# Substitutions in a minibinder designed against trigger factor

The target was trigger factor from Gammaproteobacteria.

Target sequence: MKKQALQLPRELFEEQAKRRVIVGLLLGEVINSNELKAEDERVKALIDEMASAYEDPSEVVEFYNKNEQLMNNIRNLALEEQAVEKILATAKVTEKETNFTELMNEVQMG

Starting binder sequence: MSEKEIIEEYLEDLIEIGEELLELYESGDEEFDEEDAEEFLDQAFDFFSYLRYYRQYLSYFSPYLSRLIRLMIAFQEIV

Predicted complex (target, then binder):
């Protein structure tokens, strides 16, 4: 018998992770074609927002800053948000000009 | 089960594992194994990576997350 094995529904987390990978691949094309970079101010705002949910926000900010893996996760999140904003800005321009096409809603999930 | 309940259950189980490991370490128990602590850290960091997509739940989970962070810091000093 394994030592204290974690008995969590990992398959459910993995299913959510798979959906996030698919969305990330789609956003990746937007990031590359628009040469988006994670904005430092957005990264800081995300960390501050998350830390504000905790009783000791400075502990959380320090923890993230000491762990580059977590910082990279936040940088990727900032890029994703910037990509979504770019898509929405483009969709609003297209809607204004043609009134017939929605780019974001054509992906079929199956 | 709702997404929130699934995350909560996973978080509670992870914390329980970390707290049991820390108790073994602090008592000097021979059952403490550094590989178990390393595995706990790997799972905890994976959990935080996943959690970044669920910021709407942070206020609800923050007491649990604070406990998890303190466990992670403790084990980073051990392993």
């Amino acid at each position: 018998m394994k030592k204290q094995a974690l008995q969590l529904p990992r398959e459910l987390f993995e299913e959510q992770a798979k959906r996030r990978v698919i969305v990330g691949l789609l956003l990746g094309e937007v990031i590359n074609s628009n040469e988006l970079k994670a904005e430092d101010e957005r990264v800081k705002a995300l960390i501050d927002e998350m830390a504000s949910a905790y009783e000791d926000p400075s502990e959380v900010v320090e923890f993230y800053n000491k762990n580059e893996q977590l910082m990279n996760n936040i940088r990727n999140l900032a890029l994703e948000e910037q990509a979504v904003e770019k898509i929405l800005a483009t969709a609003k321009v297209t809607e204004k000009e043609t009134n017939f096409t929605e780019l974001m809603n054509e992906v079929q999930m199956g | 089960m709702s997404e929130k309940e699934i995350i909560e259950e996973y978080l509670e189980d992870l914390i329980e594992i970390g707290e049991e490991l820390l108790e073994l370490y602090e008592s000097g128990d021979e059952e403490f194994d550094e590989e178990d602590a390393e595995e706990f850290l790997d799972q905890a960091f994976d959990f935080f990576s996943y959690l970044r997509y669920y910021r709407q739940y942070l206020s609800y989970f923050s007491p649990y997350l604070s406990r998890l962070i303190r466990l992670m810091i403790a084990f980073q000093e051990i392993v």

All structures and binding effects described here were computed, and none was measured.

## Round 1: Tyr54 to His

Binder Tyr54, a loop residue that only grazed target Gln16, was changed to His. The substitution was predicted to improve binding, and the variant became the template, the best design so far and the basis for further changes.

The histidine also made only marginal contact with Gln16. Nearby, binder Leu51 gained contact with target Met50, and binder Arg55 and Leu58 with target Glu49, while binder Ser62 lost a hydrogen bond to the backbone of target Ala53. The smaller ring may have helped indirectly, by letting its neighbours settle against the target.

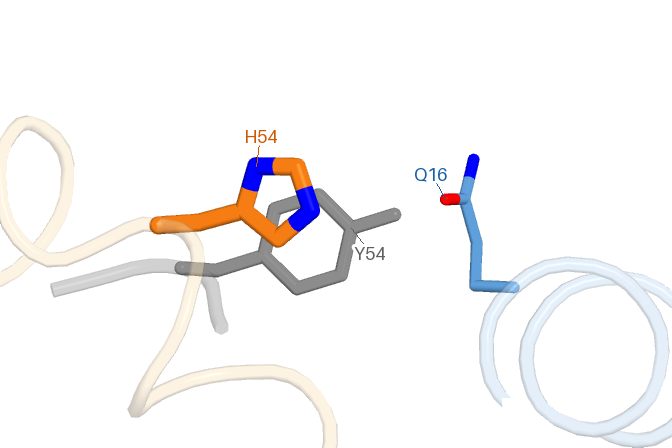
Binder Tyr54 to His beside target Gln16, with the old side chain in gray, the new one in orange and the target residue in blue. In every panel, a dashed line is a polar contact in that particular model; the text goes by what most predictions agree on, which may be fewer bonds.

## Round 2: Phe48 to Ile and Met72 to Lys

Binder Phe48, in helix 2, lay against target Leu70, and binder Met72, in helix 3, against target Phe63. With Ile and Lys in their respective places, the design greatly underperformed the template in silico.

No reliable binding pose emerged. Losing an aromatic ring and placing a charge beside a nonpolar surface could each have disrupted packing, but their effects could not be separated.

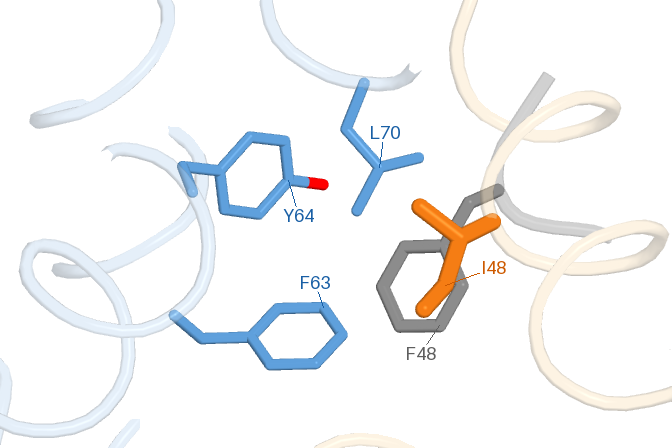
Binder Phe48 to Ile, with target Phe63, Tyr64 and Leu70.

## Round 3: Phe45 to Leu

Leu replaced binder Phe45, whose ring extended from helix 2 to meet target Asn67, Gln69 and Leu70. This was predicted to impair binding severely.

Again the binder could not be placed with confidence. Since leucine is also nonpolar, hydrophobicity alone seemed insufficient, and the broad, flat ring was probably needed to span this surface.

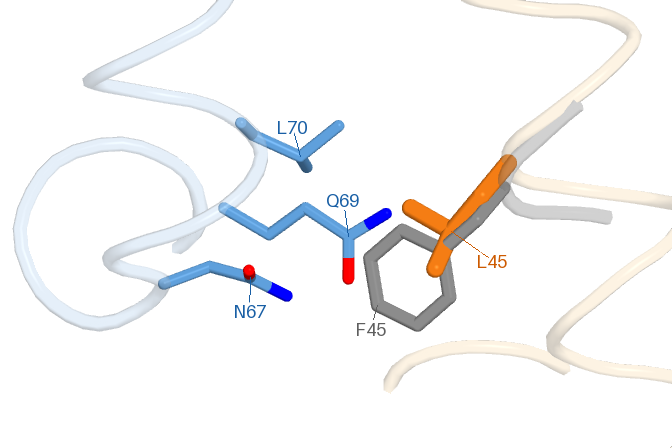
Binder Phe45 to Leu, with target Asn67, Gln69 and Leu70.

## Round 4: Ser62 to Ala and Leu65 to Ser

In binder helix 3, Ser62, which touched target Ala53, became Ala, and Leu65, which rested on target Tyr54, became Ser. The pair outperformed the template in silico, and both substitutions were carried forward.

Both new residues contacted target Tyr54, and Ser65 also formed a hydrogen bond with it. Tyrosine offers a nonpolar ring and a polar hydroxyl, so a methyl group and a small hydrogen-bonding partner plausibly complemented it. Neither substitution could be credited alone.

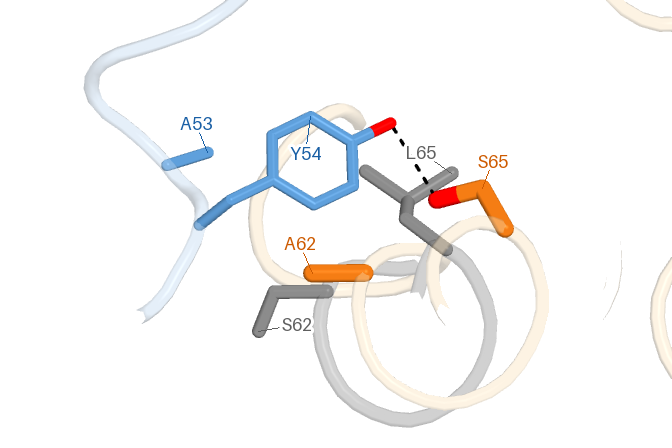
Binder Ser62 to Ala and Leu65 to Ser, with target Ala53 and Tyr54.

## Round 5: Ser59 to Pro and Met72 to Thr

Also in helix 3, binder Ser59, which brushed target Ala53, was changed to Pro, and binder Met72, a partner of target Phe63, to Thr. Together they were predicted to impair binding greatly.

Pro59 made no lasting target contact, whereas Thr72 still reached Phe63. Binder Tyr50 and Leu51 lost contact with target Gln16 and Met50, respectively. Proline lacks the backbone hydrogen that helices use for bonding, and threonine also favors helices less than methionine, so either could have unsettled helix 3.

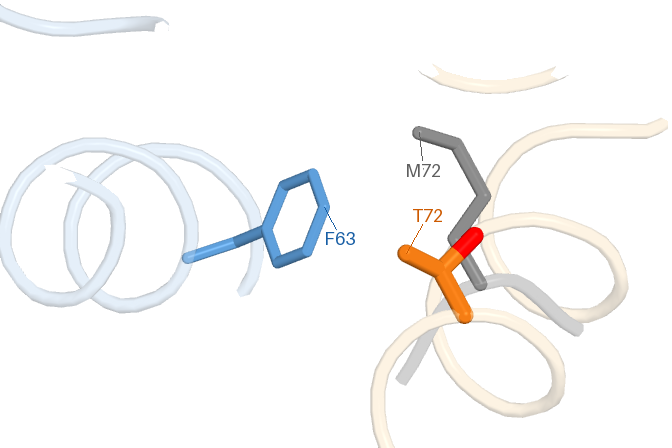
Binder Met72 to Thr, with target Phe63.

## Round 6: Leu51 to Thr

Binder Leu51, in helix 2, sat against target Met50 and was replaced by Thr. The variant underperformed in silico by a wide margin.

Threonine only skimmed target Met50, Tyr54 and Tyr64, and the hydrogen bond from binder Arg52 to target Asn73 disappeared. A shorter, partly polar side chain probably could not fill this largely nonpolar space.

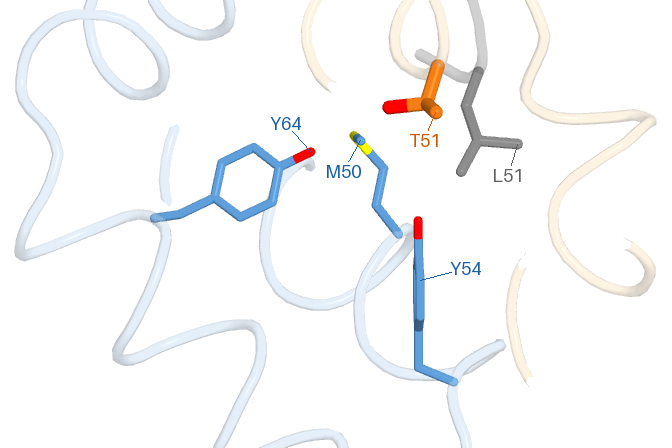
Binder Leu51 to Thr, with target Met50, Tyr54 and Tyr64.

## Round 7: Phe47 to Leu and Leu51 to Asn

This round combined Phe47 to Leu with Leu51 to Asn in binder helix 2. The original residues contacted target Phe13 and Met50, respectively. Predicted binding was strongly impaired.

Leu47 had only a glancing contact with target Leu8, and Asn51 found no steady partner. Polarity at position 51 was a plausible cause, given the threonine result, although losing the aromatic contact with Phe13 may also have contributed.

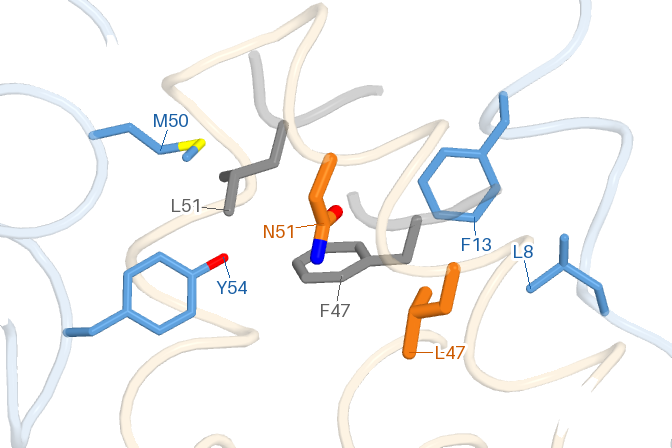
Binder Leu51 to Asn and Phe47 to Leu, with target Leu8, Phe13, Met50 and Tyr54.

## Round 8: Arg52 to Tyr and His54 to Tyr

Binder Arg52 and His54 both became Tyr. In the template, Arg52 in helix 2 lay along target Asn73 and Leu77 and hydrogen-bonded to the former, while His54 in the loop now hydrogen-bonded to target Gln16. The double substitution underperformed in silico.

Tyr52 contacted target Leu46, Met50 and Leu77, and binder Tyr54 leaned on Gln16, but neither hydrogen bond survived. The new contacts apparently did not compensate. Because this also reversed round 1, the cost of replacing Arg52 remained uncertain.

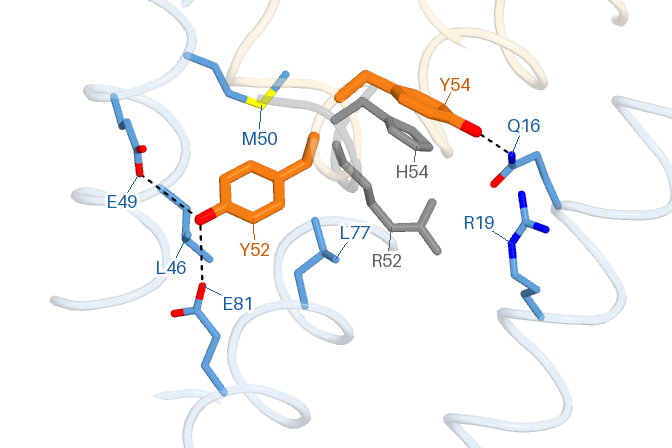
Binder Arg52 to Tyr and His54 to Tyr, with target residues including Gln16, Leu46, Met50 and Leu77.

## Round 9: Glu20 to Gly

Binder Glu20, in helix 1, had no consistent contact with the target and was changed to Gly. Predicted binding was essentially unchanged, and the template was kept.

Gly20 came just within reach of target Met1, while binder Ile17 lost its contact with that residue. The glutamate side chain seemed to contribute little.

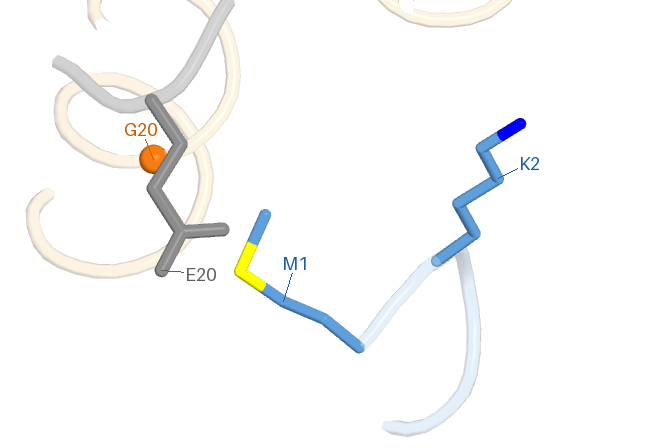
Binder Glu20 to Gly, with target Met1 and Lys2.

## Round 10: Glu3 to Tyr and Ile17 to Asp

In binder helix 1, Tyr replaced Glu3, which lightly touched target Leu12, and Asp replaced Ile17, which lay against target Met1 and Leu6. In silico, the result badly underperformed the template.

Tyr3 made no stable contact, Asp17 scarcely reached Leu6, and the binder shifted on the target. A carboxylate facing leucine was the likelier problem, although the two substitutions were not tested separately.

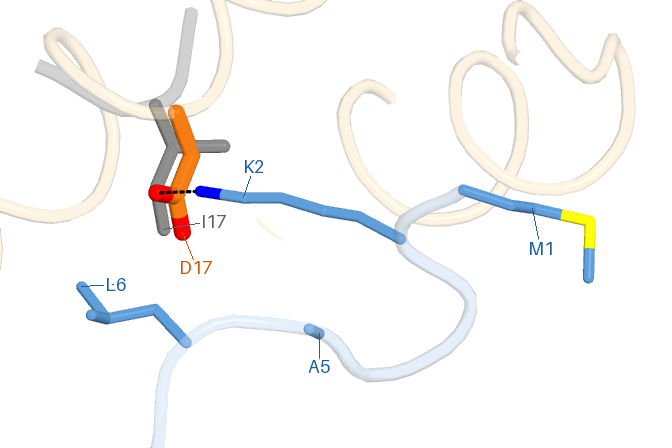
Binder Ile17 to Asp, with target Met1, Lys2, Ala5 and Leu6.

## Round 11: Ile73 to Val

Binder Ile73, which met target Phe63 from helix 3, was shortened to Val. The variant performed about as well as the template in silico and was not adopted.

Valine preserved the contact with Phe63, suggesting that a slightly smaller nonpolar side chain was sufficient here.

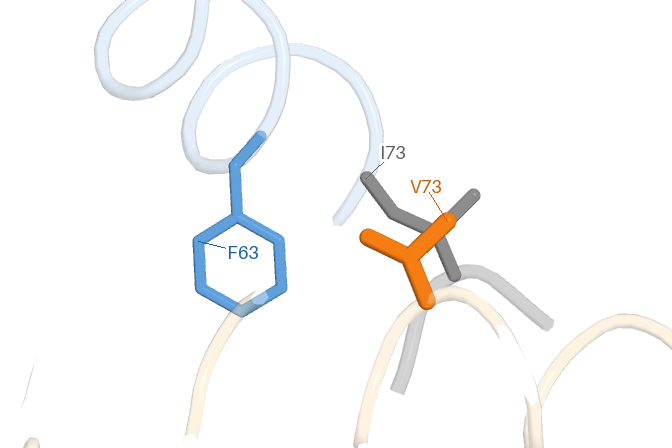
Binder Ile73 to Val, with target Phe63.

## Round 12: Leu58 to Gln

Gln was substituted for binder Leu58, a helix 3 residue adjoining target Met50. The change was predicted to impair binding sharply.

Glutamine still contacted Met50, but binder Leu51 no longer did, and binder Phe48 parted from target Leu70. The polar amide may have disturbed the surrounding hydrophobic cluster even while keeping its own contact.

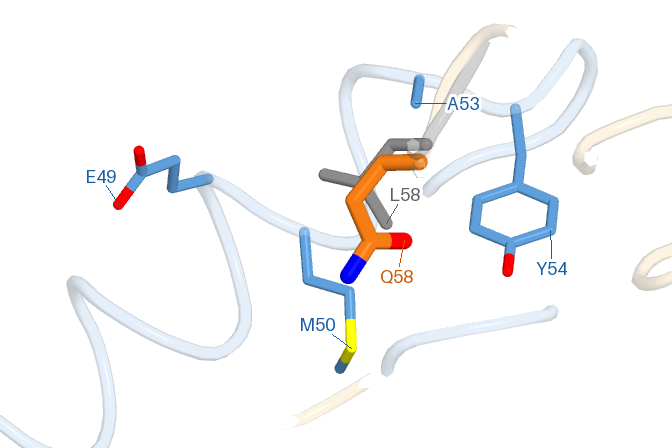
Binder Leu58 to Gln, with target Glu49, Met50, Ala53 and Tyr54.

## Round 13: His54 to Val

Binder His54, the loop residue hydrogen-bonded to target Gln16, was changed to Val. This design heavily underperformed in silico.

Valine, whose side chain cannot hydrogen-bond, barely reached Gln16. Binder Leu51 also lost contact with target Met50, and binder Tyr53 with target Leu77. Taken with the tyrosine results, this suggested that a compact polar ring suited both Gln16 and the local shape of the loop.

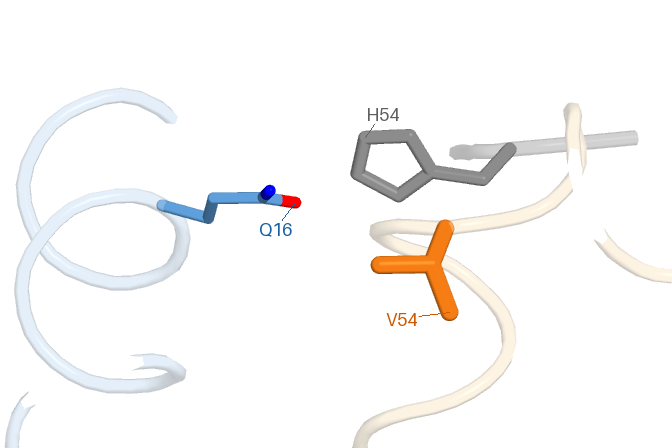
Binder His54 to Val, with target Gln16.

## Round 14: Tyr50 to Pro and Leu51 to Met

In binder helix 2, Tyr50, which lay across target Phe13 and Gln16, became Pro, and Leu51, next to target Met50, became Met. A large impairment of binding was predicted.

Met51 reached target Met50 and Ile74, but Pro50 had no persistent target contact and the pose shifted. Proline removed an aromatic surface and probably distorted the helix. Whether methionine alone would have been tolerated remained open.

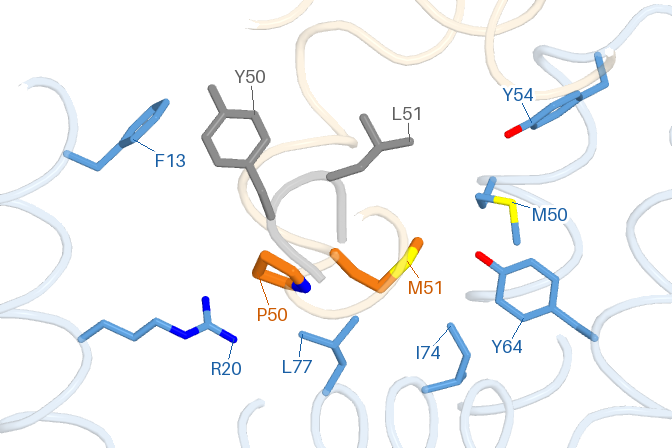
Binder Leu51 to Met and Tyr50 to Pro, with target residues including Phe13, Met50 and Ile74.

## Round 15: Phe48 to His

Binder Phe48, the helix 2 partner of target Leu70, was replaced by His. The substitution was predicted to impair binding severely.

Histidine lost the Leu70 contact and only grazed target Tyr54 and Tyr64, while binder Arg52 lost its hydrogen bond to target Asn73. The site appeared to need a large nonpolar ring, a reading also consistent with the isoleucine variant of round 2.

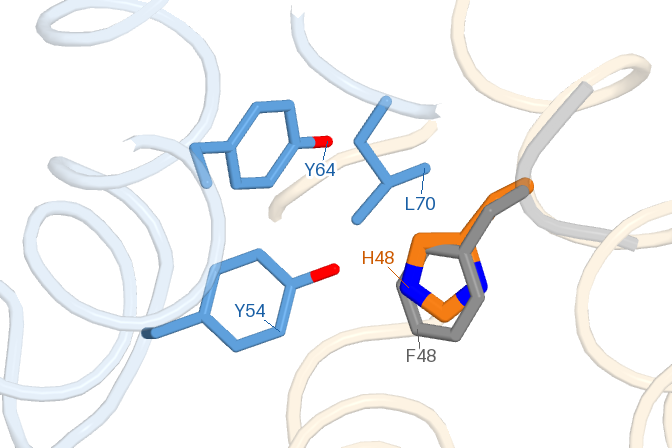
Binder Phe48 to His, with target Tyr54, Tyr64 and Leu70.

## Round 16: Arg55 to Glu

Binder Arg55, in the loop, formed salt bridges with target Glu49 and Glu81 and lay against target Met50. With Glu in its place, the design greatly underperformed in silico.

Glu55 held no steady contact with the target, and the more distant hydrogen bond from binder Ser65 to target Tyr54 was also lost. Reversing the charge most likely turned attraction to the two target glutamates into repulsion.

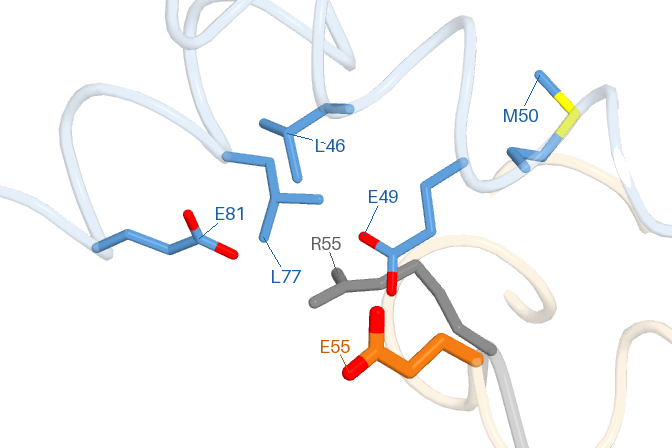
Binder Arg55 to Glu, with target Leu46, Glu49, Met50, Leu77 and Glu81.

## Round 17: Glu39 to Asp and Arg52 to Trp

In binder helix 2, Asp replaced Glu39, which touched target Met1, and Trp replaced Arg52, the partner of target Asn73 and Leu77. The combination was predicted to impair binding strongly.

Asp39 made no lasting contact. Trp52 lay among target Leu46, Met50, Tyr64, Ile74 and Leu77 and hydrogen-bonded to Tyr64, yet binder Leu51 lost its contact with Met50. The bulky indole may have gained its contacts at its neighbour's expense, although an effect of Asp39 could not be excluded.

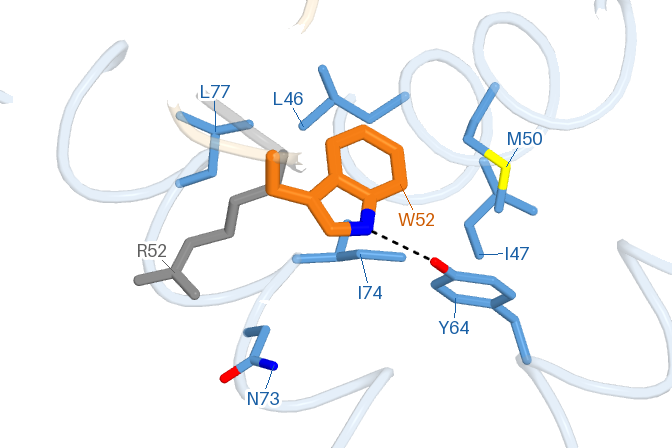
Binder Arg52 to Trp, with target residues including Leu46, Met50, Tyr64, Asn73, Ile74 and Leu77.

## Round 18: Met72 to Val

Binder Met72, resting against target Phe63 from helix 3, was changed to Val. Predicted binding stayed about the same, so the template was retained.

Valine maintained the contact, and binder Phe48 now reached Phe63 as well. Methionine itself therefore seemed dispensable, and the losses in rounds 2 and 5 more likely arose from the polarity of Lys and Thr or from the accompanying substitutions.

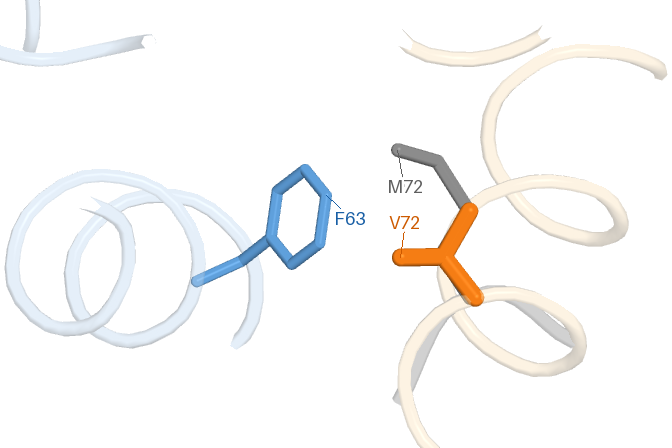
Binder Met72 to Val, with target Phe63.

## The final design: Tyr54 to His, Ser62 to Ala and Leu65 to Ser

The best design was the template established in round 4, which carried Tyr54 to His, Ser62 to Ala and Leu65 to Ser. It far outperformed the starting design in silico, and its interface was predicted with confidence.

Final binder sequence: MSEKEIIEEYLEDLIEIGEELLELYESGDEEFDEEDAEEFLDQAFDFFSYLRYHRQYLSYFAPYSSRLIRLMIAFQEIV

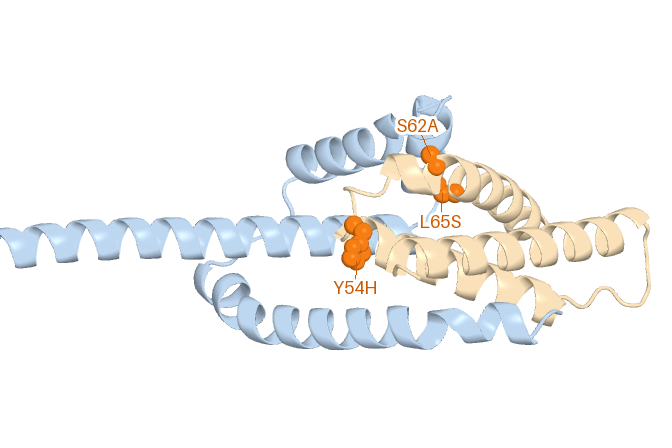
The whole final complex, with the target in pale blue, the binder in pale orange and the side chains that differ from the start as orange spheres.

## What the predictions favored against this target

The predictions favored a nonpolar core of binder Phe45 and Phe48 around target Leu70, and binder Leu51 and Leu58 against target Met50. A single substitution at any of the four was very costly, pointing to large nonpolar rings at the first pair and leucine-like side chains at the second. Binder Ile17, against target Leu6, and binder Phe47 and Tyr50, against target Phe13, extended this surface, although the evidence for them came only from paired substitutions.

In the binder loop, the predictions favored a positive charge at position 55, facing target Glu49 and Glu81, and histidine over tyrosine or valine at position 54, beside target Gln16. Paired substitutions gave more tentative support to keeping binder Arg52 by target Asn73, and to the small binder residues Ala62 and Ser65 against target Tyr54. Binder positions 72 and 73 each accepted valine against target Phe63, and binder position 20 accepted glycine.

The changes to avoid, according to these predictions, were smaller or more polar residues in the core, a negative charge at binder position 55 and, less certainly, proline within the helices or a bulky aromatic at binder position 52.